# Designing a minibinder against a Streptomyces OsmC family protein

Target, an OsmC family protein from an unclassified Streptomyces (possibly one domain of it): MPHTAAFANPGSKQEGTVDIAYVPGELHRISAGGHRRLTDRQSSAGGGGPAPTTAELFVTSPAACMAYYAGRYLHRHGKTRDGLRVQSTFAMAADRPARVARVTVRLAVPADLTERQREVLLSVVRHCTVHNSLLHPPEIEVELG

Starting binder, 87 residues: GERRRRRREEFREEFNEALDLALDAIESEKDADKKLDLVFDLMDDAQEAAEEVVDALGDESAEFRKKIFDEIDKKFLKAYRKIKAAQ

In silico complex, binder last:
Amino acid sequence: MPHTAAFANPGSKQEGTVDIAYVPGELHRISAGGHRRLTDRQSSAGGGGPAPTTAELFVTSPAACMAYYAGRYLHRHGKTRDGLRVQSTFAMAADRPARVARVTVRLAVPADLTERQREVLLSVVRHCTVHNSLLHPPEIEVELG
Amino acid sequence: GERRRRRREEFREEFNEALDLALDAIESEKDADKKLDLVFDLMDDAQEAAEEVVDALGDESAEFRKKIFDEIDKKFLKAYRKIKAAQ
Repeated sequence: MPHTAAFANPGSKQEGTVDIAYVPGELHRISAGGHRRLTDRQSSAGGGGPAPTTAELFVTSPAACMAYYAGRYLHRHGKTRDGLRVQSTFAMAADRPARVARVTVRLAVPADLTERQREVLLSVVRHCTVHNSLLHPPEIEVELG
Repeated sequence: GERRRRRREEFREEFNEALDLALDAIESEKDADKKLDLVFDLMDDAQEAAEEVVDALGDESAEFRKKIFDEIDKKFLKAYRKIKAAQ
């Protein structure tokens, strides 16, 4: 057993690729991390309705990230993850440019936590990687191949 | 046994000392937002390191888990509140 704790990040930097391919019917296939999903336009924009819209996918990412961070916190503190639930609602902007203007995230955490644990949990969830990426937006480059 | 208990206590002491040193080093950052990011990064690293040790301990880990993660939480909140109060 080592005598001194190390706080260096031991893993390599994570990079990834997401592939999007058109599928007839206003659908697109998403390939990410060995998984495939479909996405659709908003229903009012002629989407077929068999898959979530791109706005819904946008809102899903921070909610899933927050759920992961909450679950990891609970596990690390020896608390049950049973009943952990994250619900998000969102509203589109009424002004320009068209965008998601508001996201409200509600966490249900049935595990018995002290007041300190509740405060730390909320702090960690509000600092999850996707939430950070929204506050510090990535550089986006678009190229035609 | 008693030897394992002593090793765990020594590890926790060394762990907490290293965490304190890292938190002290973060104080040199003048930008409150950057300082806060560094505190969260350190907390993630500390939690990951602690989890690895707890996983290695297995069934004997319940008391160690409670103590080490409670202390990480305490140190995090102290640093977090100090940064927020300065904003």

The site comprises the target's loop around F7 and two helical stretches, R72 to H77 and R116 to H127. Three binder helices face it. All structures and outcomes here are computed by a structure prediction model, so real binding may differ.

Each design mutates the running best and is compared with it. Numbered positions belong to the binder, while residues written like R76 belong to the target unless marked otherwise.

## The surface around R76 and R116

Design 1. In helix 3, position 69 rests against R76 and H77, and position 73 hydrogen-bonds to Y73 and H77. What follows from F to Y at position 69 and D to N at position 73?

Prediction: A far poorer predicted binder, which the model cannot place reliably. The aspartate's charge may matter, though neither mutation is tested alone.

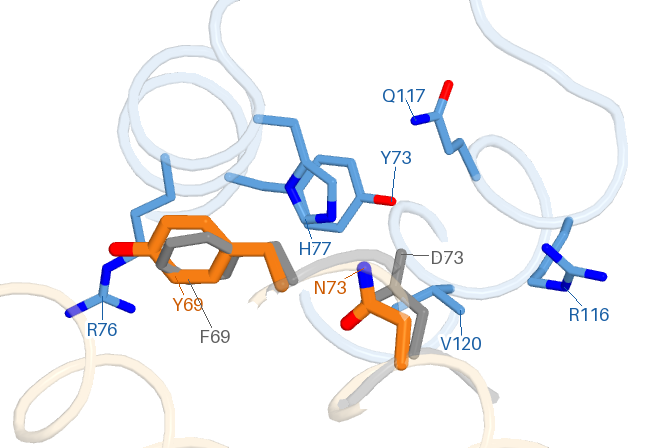
Mutations at positions 69 and 73 overlaid on the earlier pose near Y73, R76 and H77, with old side chains gray, new ones orange and target residues blue. Only one of the repeated predictions is pictured each time, with dashes for its possible hydrogen bonds; the text goes by what most predictions agree on, which may be fewer bonds.

Design 2. Position 69 touches R76 and H77, and position 74 holds a positive charge beside R116. How do F to K at position 69 and K to E at position 74 fare?

Prediction: The pair underperforms in silico. The glutamate still meets R116, but the lysine only grazes its partners, and helix 2 loses polar bonds to R76. Lost packing may outweigh any relief of repulsion.

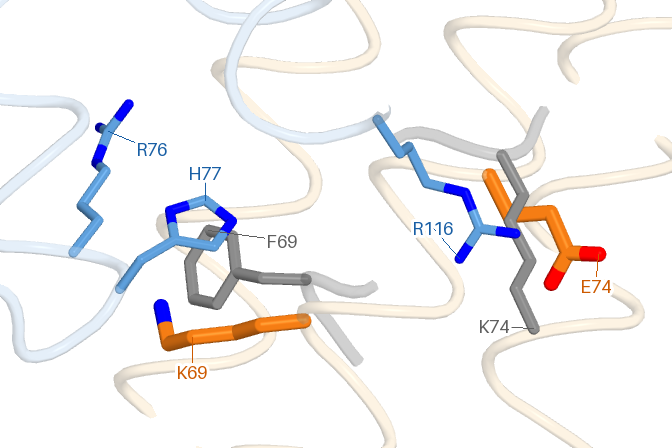
Mutations at positions 69 and 74, with R76, H77 and R116.

Design 3. Position 11 grazes P2, position 43 touches V124, and position 65 hydrogen-bonds to the H75 and R76 backbone. What about F to Q at position 11, M to Q at position 43 and R to Q at position 65?

Prediction: This is a poorer predicted binder. Position 65 still bonds to R76, but position 11 disengages, position 43 loosens, and binder F76 leaves V120 and S123. Glutamine at position 43 may be too polar for the target's valines.

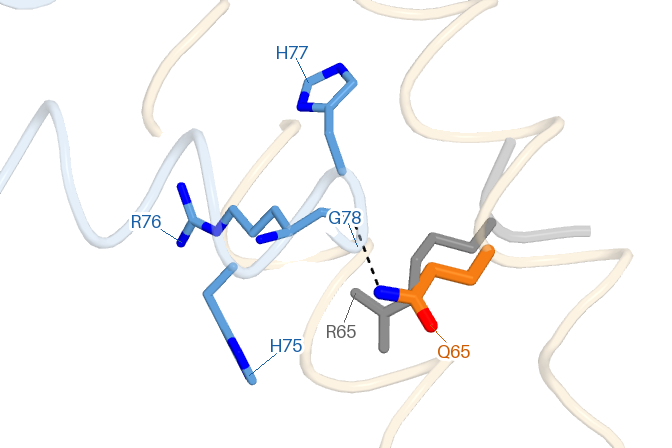
R to Q at position 65, beside H75 to G78.

Design 4. Position 44 pairs with R72, position 45 skims the F7 loop, and position 77 contacts R116, E119 and V120. What comes of D to E at position 44, D to G at position 45 and L to H at position 77?

Prediction: Essentially unchanged, so the start remains the running best. The R72 salt bridge survives, and histidine keeps leucine's partners while hydrogen-bonding to E119. Preserved contacts may explain the tolerance.

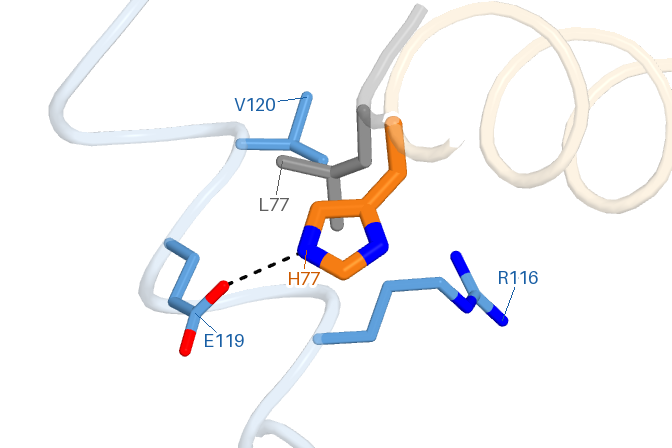
L to H at position 77, with R116, E119 and V120.

## The F7 loop and the neighbors of H77

Design 5. Positions 11 and 45 lightly touch P2 and the F7 loop, respectively, and position 65 bonds to the H75 and R76 backbone. What do F to Y at position 11, D to Q at position 45 and R to Q at position 65 achieve?

Prediction: The design outperforms in silico and becomes the running best. Position 45 now hydrogen-bonds to the A8 backbone, position 65 keeps its backbone bonds, and position 11 has no lasting contact. Binder E14 also bonds to T4. Glutamine, unlike aspartate, can donate hydrogen bonds, which plausibly suits the loop.

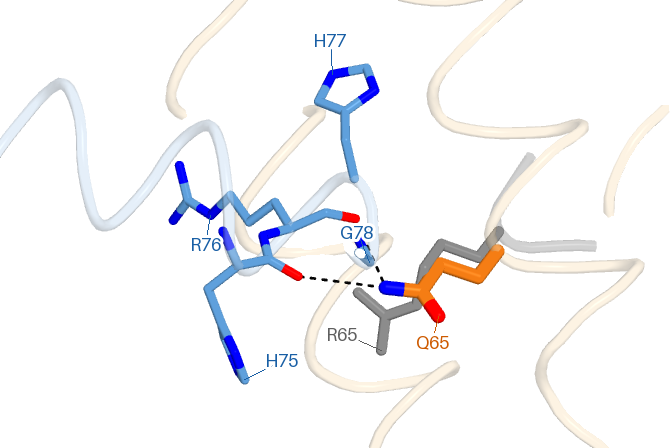
R to Q at position 65, beside H75 to G78.

Design 6. Position 19 leans on F7, and position 73 bonds to Y73 and H77. What happens with L to F at position 19 and D to M at position 73?

Prediction: It underperforms badly in silico, with no dependable placement. Methionine cannot reproduce the aspartate's hydrogen bonds, a possible cause.

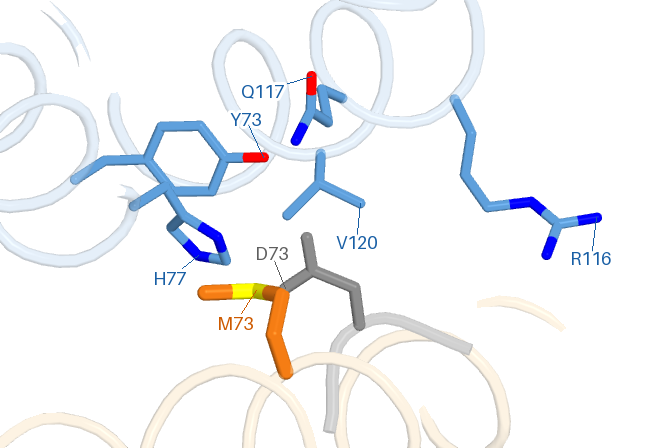
D to M at position 73, near Y73, H77 and V120.

Design 7. Position 47 hydrogen-bonds to R76, position 73 to Y73 and H77, and position 81 pairs with E119. How about Q to L at position 47, D to H at position 73 and R to Y at position 81?

Prediction: A much poorer predicted binder results, its placement uncertain. Every design replacing binder D73 shares this fate, suggesting an anchor, although other mutations always accompany the replacement.

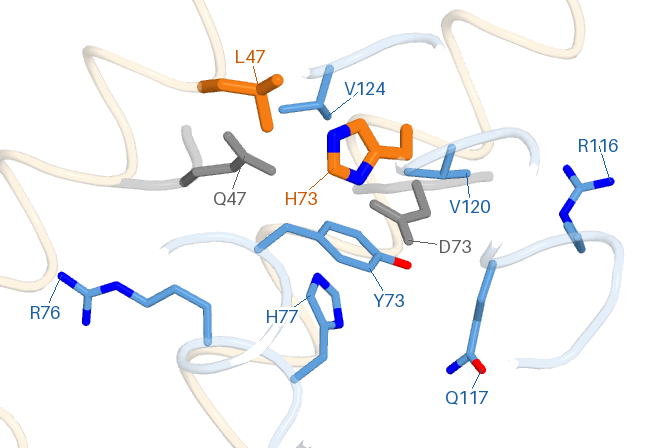
Mutations at positions 47 and 73, near Y73, R76 and H77.

Design 8. Position 41 has no regular partner, and position 69 lies against R76 and H77. What is the effect of D to Q at position 41 and F to M at position 69?

Prediction: This better predicted binder becomes the running best. Methionine keeps both partners, and position 41 stays free. Position 43 gains packing against V120 and position 73 against R116, though the T4 bond goes. A flexible methionine may let the helices settle closer.

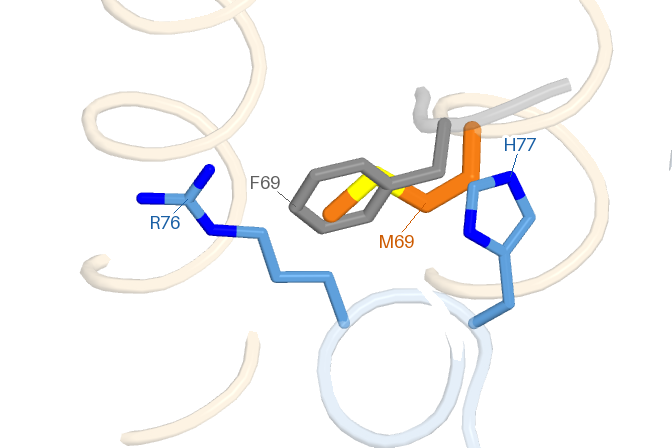
F to M at position 69, against R76 and H77.

## Along the two target helices

Design 9. Position 10 is unengaged, position 44 pairs with R72 and R76, and position 81 with E119. What results from E to S at position 10, D to E at position 44 and R to S at position 81?

Prediction: The trio underperforms in silico. Position 44 keeps its salt bridges, while neither serine engages the target. Since design 4 tolerates the same glutamate, losing the E119 bridge is the likelier cost.

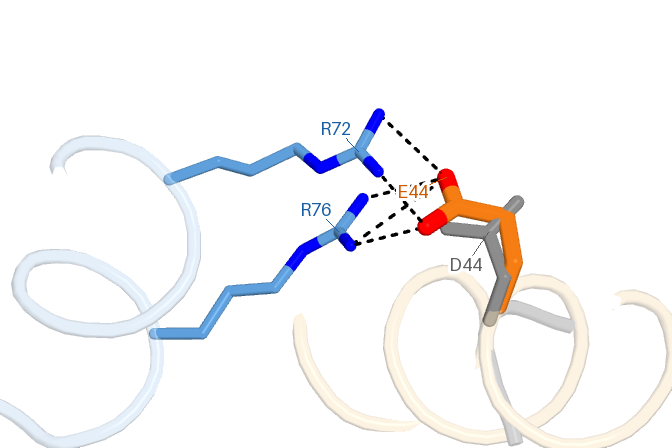
D to E at position 44, with R72 and R76.

Design 10. Position 11 is free, position 40 covers S123, V124 and H127, and position 45 holds the F7 loop. How do Y to H at position 11, F to I at position 40 and Q to L at position 45 compare?

Prediction: They make a poorer predicted binder, and its pose shifts. Histidine stays free, isoleucine retains only H127, and leucine releases the loop. Reduced packing and the lost backbone bond probably both contribute.

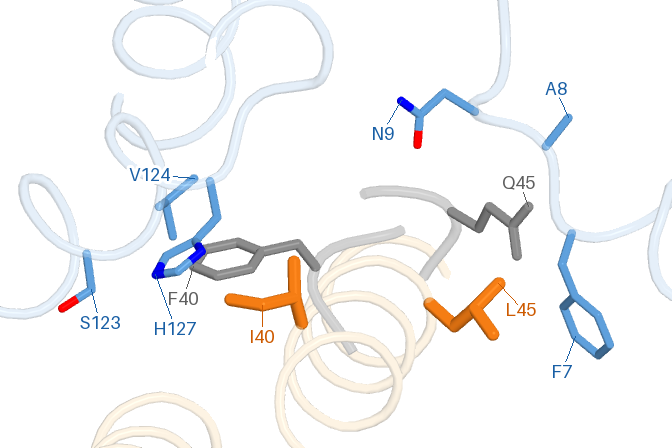
Mutations at positions 40 and 45, with F7, A8, V124 and H127.

Design 11. Position 69 contacts R76 and H77, and position 80 meets S123. What about M to Y at position 69 and Y to F at position 80?

Prediction: In silico, this underperforms. Position 69 keeps its partners, but position 80 only brushes S123, and position 43 loses V120. A rigid ring at position 69 may undo the fit seen in design 8.

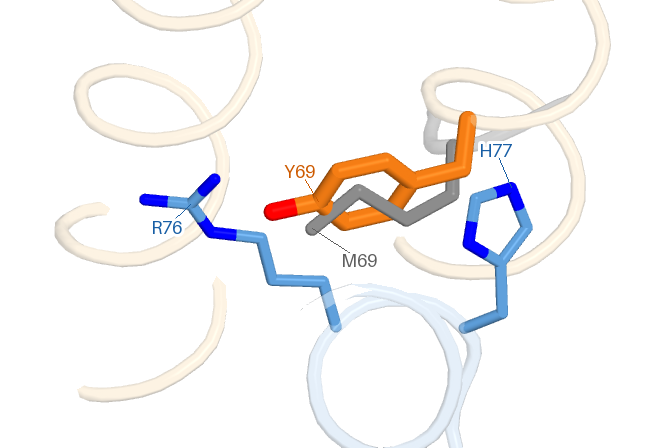
M to Y at position 69, against R76 and H77.

Design 12. Position 65 bonds to the R76 backbone and touches H77, and position 69 contacts both residues. What follows from Q to L at position 65 and M to W at position 69?

Prediction: A far poorer predicted binder. Tryptophan keeps its partners, but leucine disengages, the binder shifts, and binder D70 loses its salt bridge to R116. Added bulk and a missing backbone bond are plausible causes.

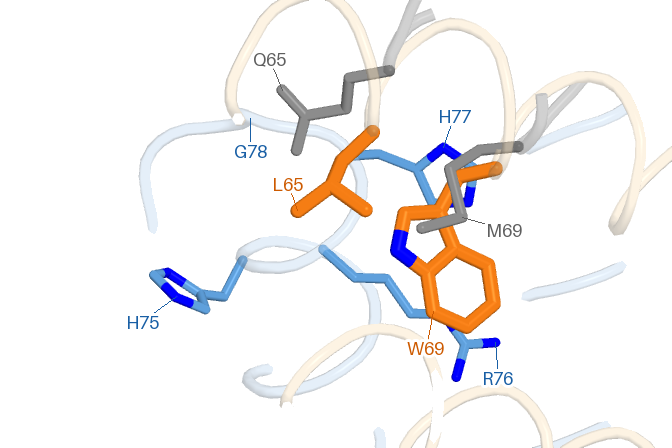
Mutations at positions 65 and 69, beside H75 to G78.

Design 13. Position 15 touches F7, position 18 has no consistent contact, and position 65 holds R76 and H77. What comes of F to I at position 15, A to G at position 18 and Q to R at position 65?

Prediction: The result is about level, and the running best stays. Positions 15 and 18 lack stable contacts, while arginine bonds to the H75 and R76 backbone. Either hydrogen-bond donor seems workable at position 65.

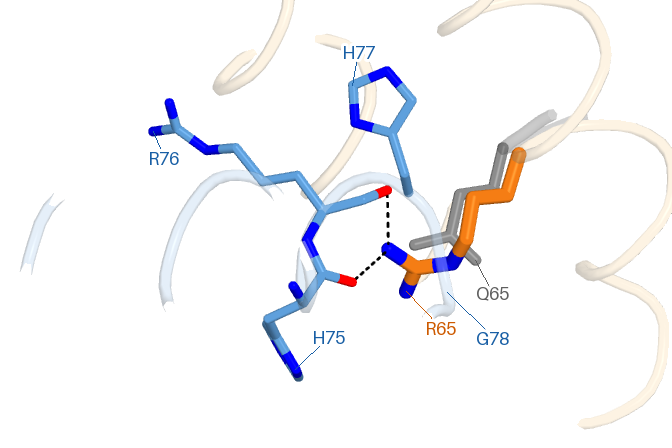
Q to R at position 65, beside H75 to G78.

Design 14. Position 40 spans S123, V124 and H127, and position 74 lies against R116. How do F to A at position 40 and K to W at position 74 fare?

Prediction: Together they underperform in silico. Alanine reaches only H127, tryptophan hardly meets R116, and polar bonds to H127, R76 and R116 disappear. As in design 10, a smaller residue at position 40 seems to leave its patch uncovered.

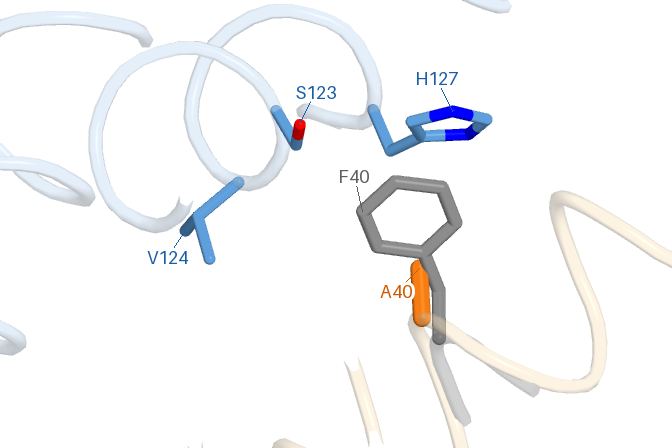
F to A at position 40, with S123, V124 and H127.

## The flanks at H75 and S123

Design 15. Position 21 is unengaged, position 43 contacts V120 and V124, and position 51 pairs with R76. What happens with L to I at position 21, M to L at position 43 and E to Y at position 51?

Prediction: A better predicted binder emerges and becomes the running best. Tyrosine lies against H75 and R76 and hydrogen-bonds to H75, while binder E48 takes up a salt bridge with R76. Isoleucine stays free and leucine only brushes the valines, so tyrosine is the likeliest contributor, though untested alone.

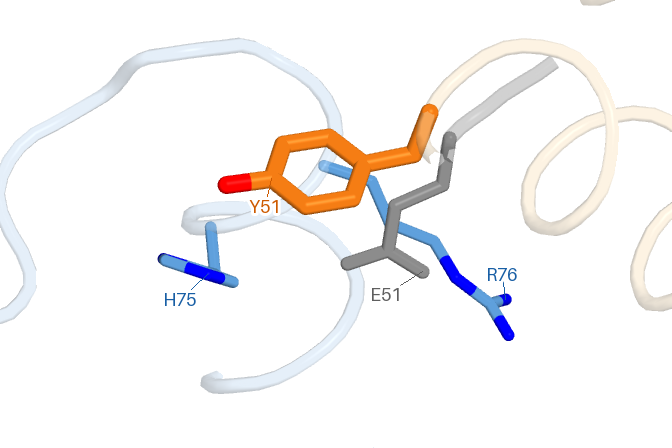
E to Y at position 51, with H75 and R76.

Design 16. Position 11 is free, position 43 skims V120 and V124, and position 69 meets R76 and H77. What do Y to N at position 11, L to V at position 43 and M to K at position 69 do?

Prediction: They underperform severely in silico. Neither asparagine nor valine engages the target. Lysine keeps its partners and bonds to the R76 backbone, but position 65 loses its hold. As design 2 also suggests, position 69 may be ill suited to a positive charge.

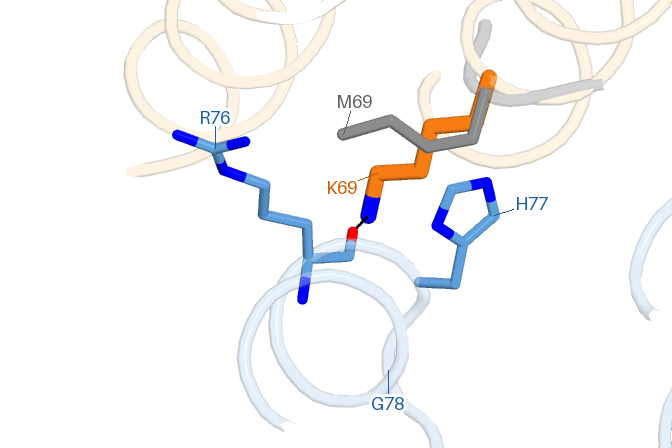
M to K at position 69, near R76, H77 and G78.

Design 17. Position 32 has no lasting contact, and position 80 just brushes S123. What about A to L at position 32 and Y to K at position 80?

Prediction: This is a much poorer predicted binder, without a reliable pose. The earlier contacts do not explain so large a drop.

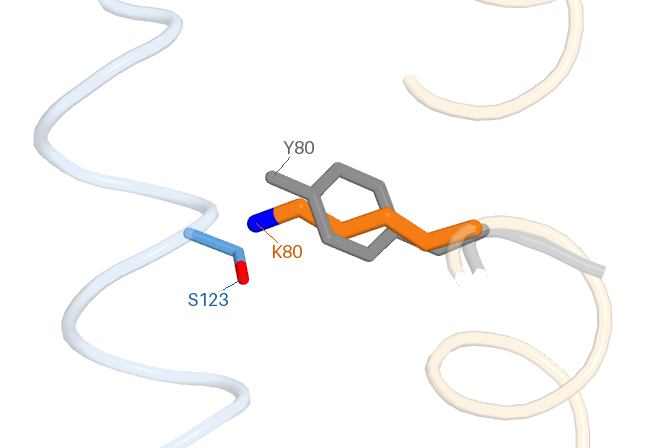
Y to K at position 80, overlaid on the earlier pose near S123.

Design 18. Position 40 covers S123, V124 and H127, position 77 contacts R116, E119 and V120, and position 81 pairs with E119. What results from F to L at position 40, L to Y at position 77 and R to D at position 81?

Prediction: The design underperforms by a wide margin in silico and cannot be placed with confidence. Aspartate may repel E119, compounding altered packing at the other positions.

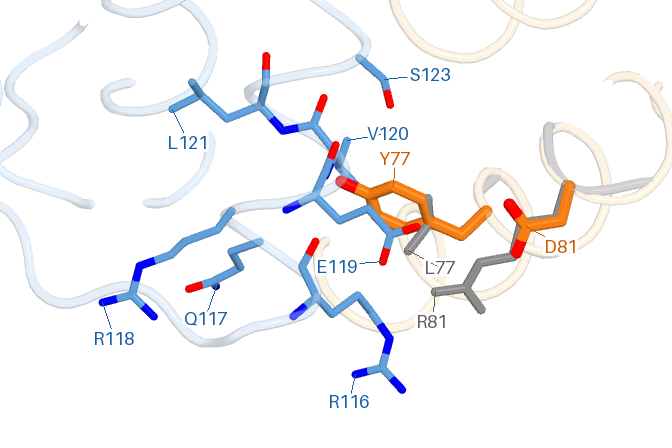
Mutations at positions 77 and 81, overlaid on the earlier pose near R116, E119 and V120.

## The whole interface

The overall best is design 15, which also carries the mutations of designs 5 and 8. It is a far better predicted binder than the start, with a confidently modelled interface.

Final binder: GERRRRRREEYREEFNEALDIALDAIESEKDADKKLDLVFQLLDQAQEAAYEVVDALGDESAEFQKKIMDEIDKKFLKAYRKIKAAQ

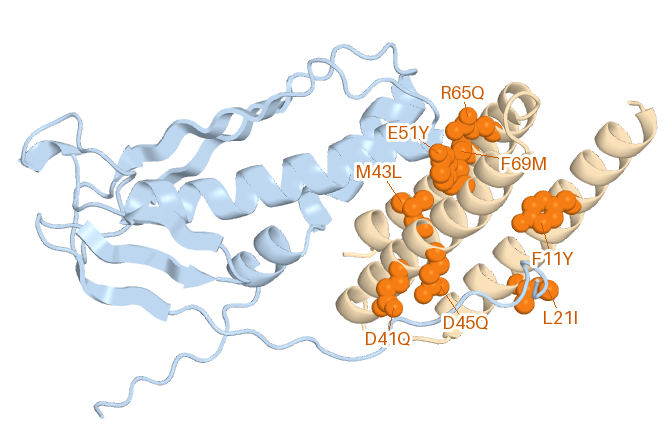
The final complex, with the target pale blue, the binder pale orange and side chains that differ from the start as orange spheres.

At the center, the predictions favor aspartate at position 73 for Y73 and H77, flexible methionine at position 69, and glutamine or arginine at position 65 for the R76 backbone. Tyrosine at position 51 appears to suit H75, and glutamine at position 45 the loop backbone. These preferences are inferred from mutations made in groups.

Around them, the favored binder sets nonpolar positions 15, 18, 42 and 46 against F7, phenylalanine at position 40 across S123, V124 and H127, and sizeable side chains at positions 76 and 77 against V120. Acids at positions 44, 48 and 70 meet the target's arginines, and arginine at position 81 meets E119.

The predictions disfavor replacing binder D73, shrinking position 40, putting lysine or a bulky ring at position 69, and removing the polar groups at positions 45, 65 and 81.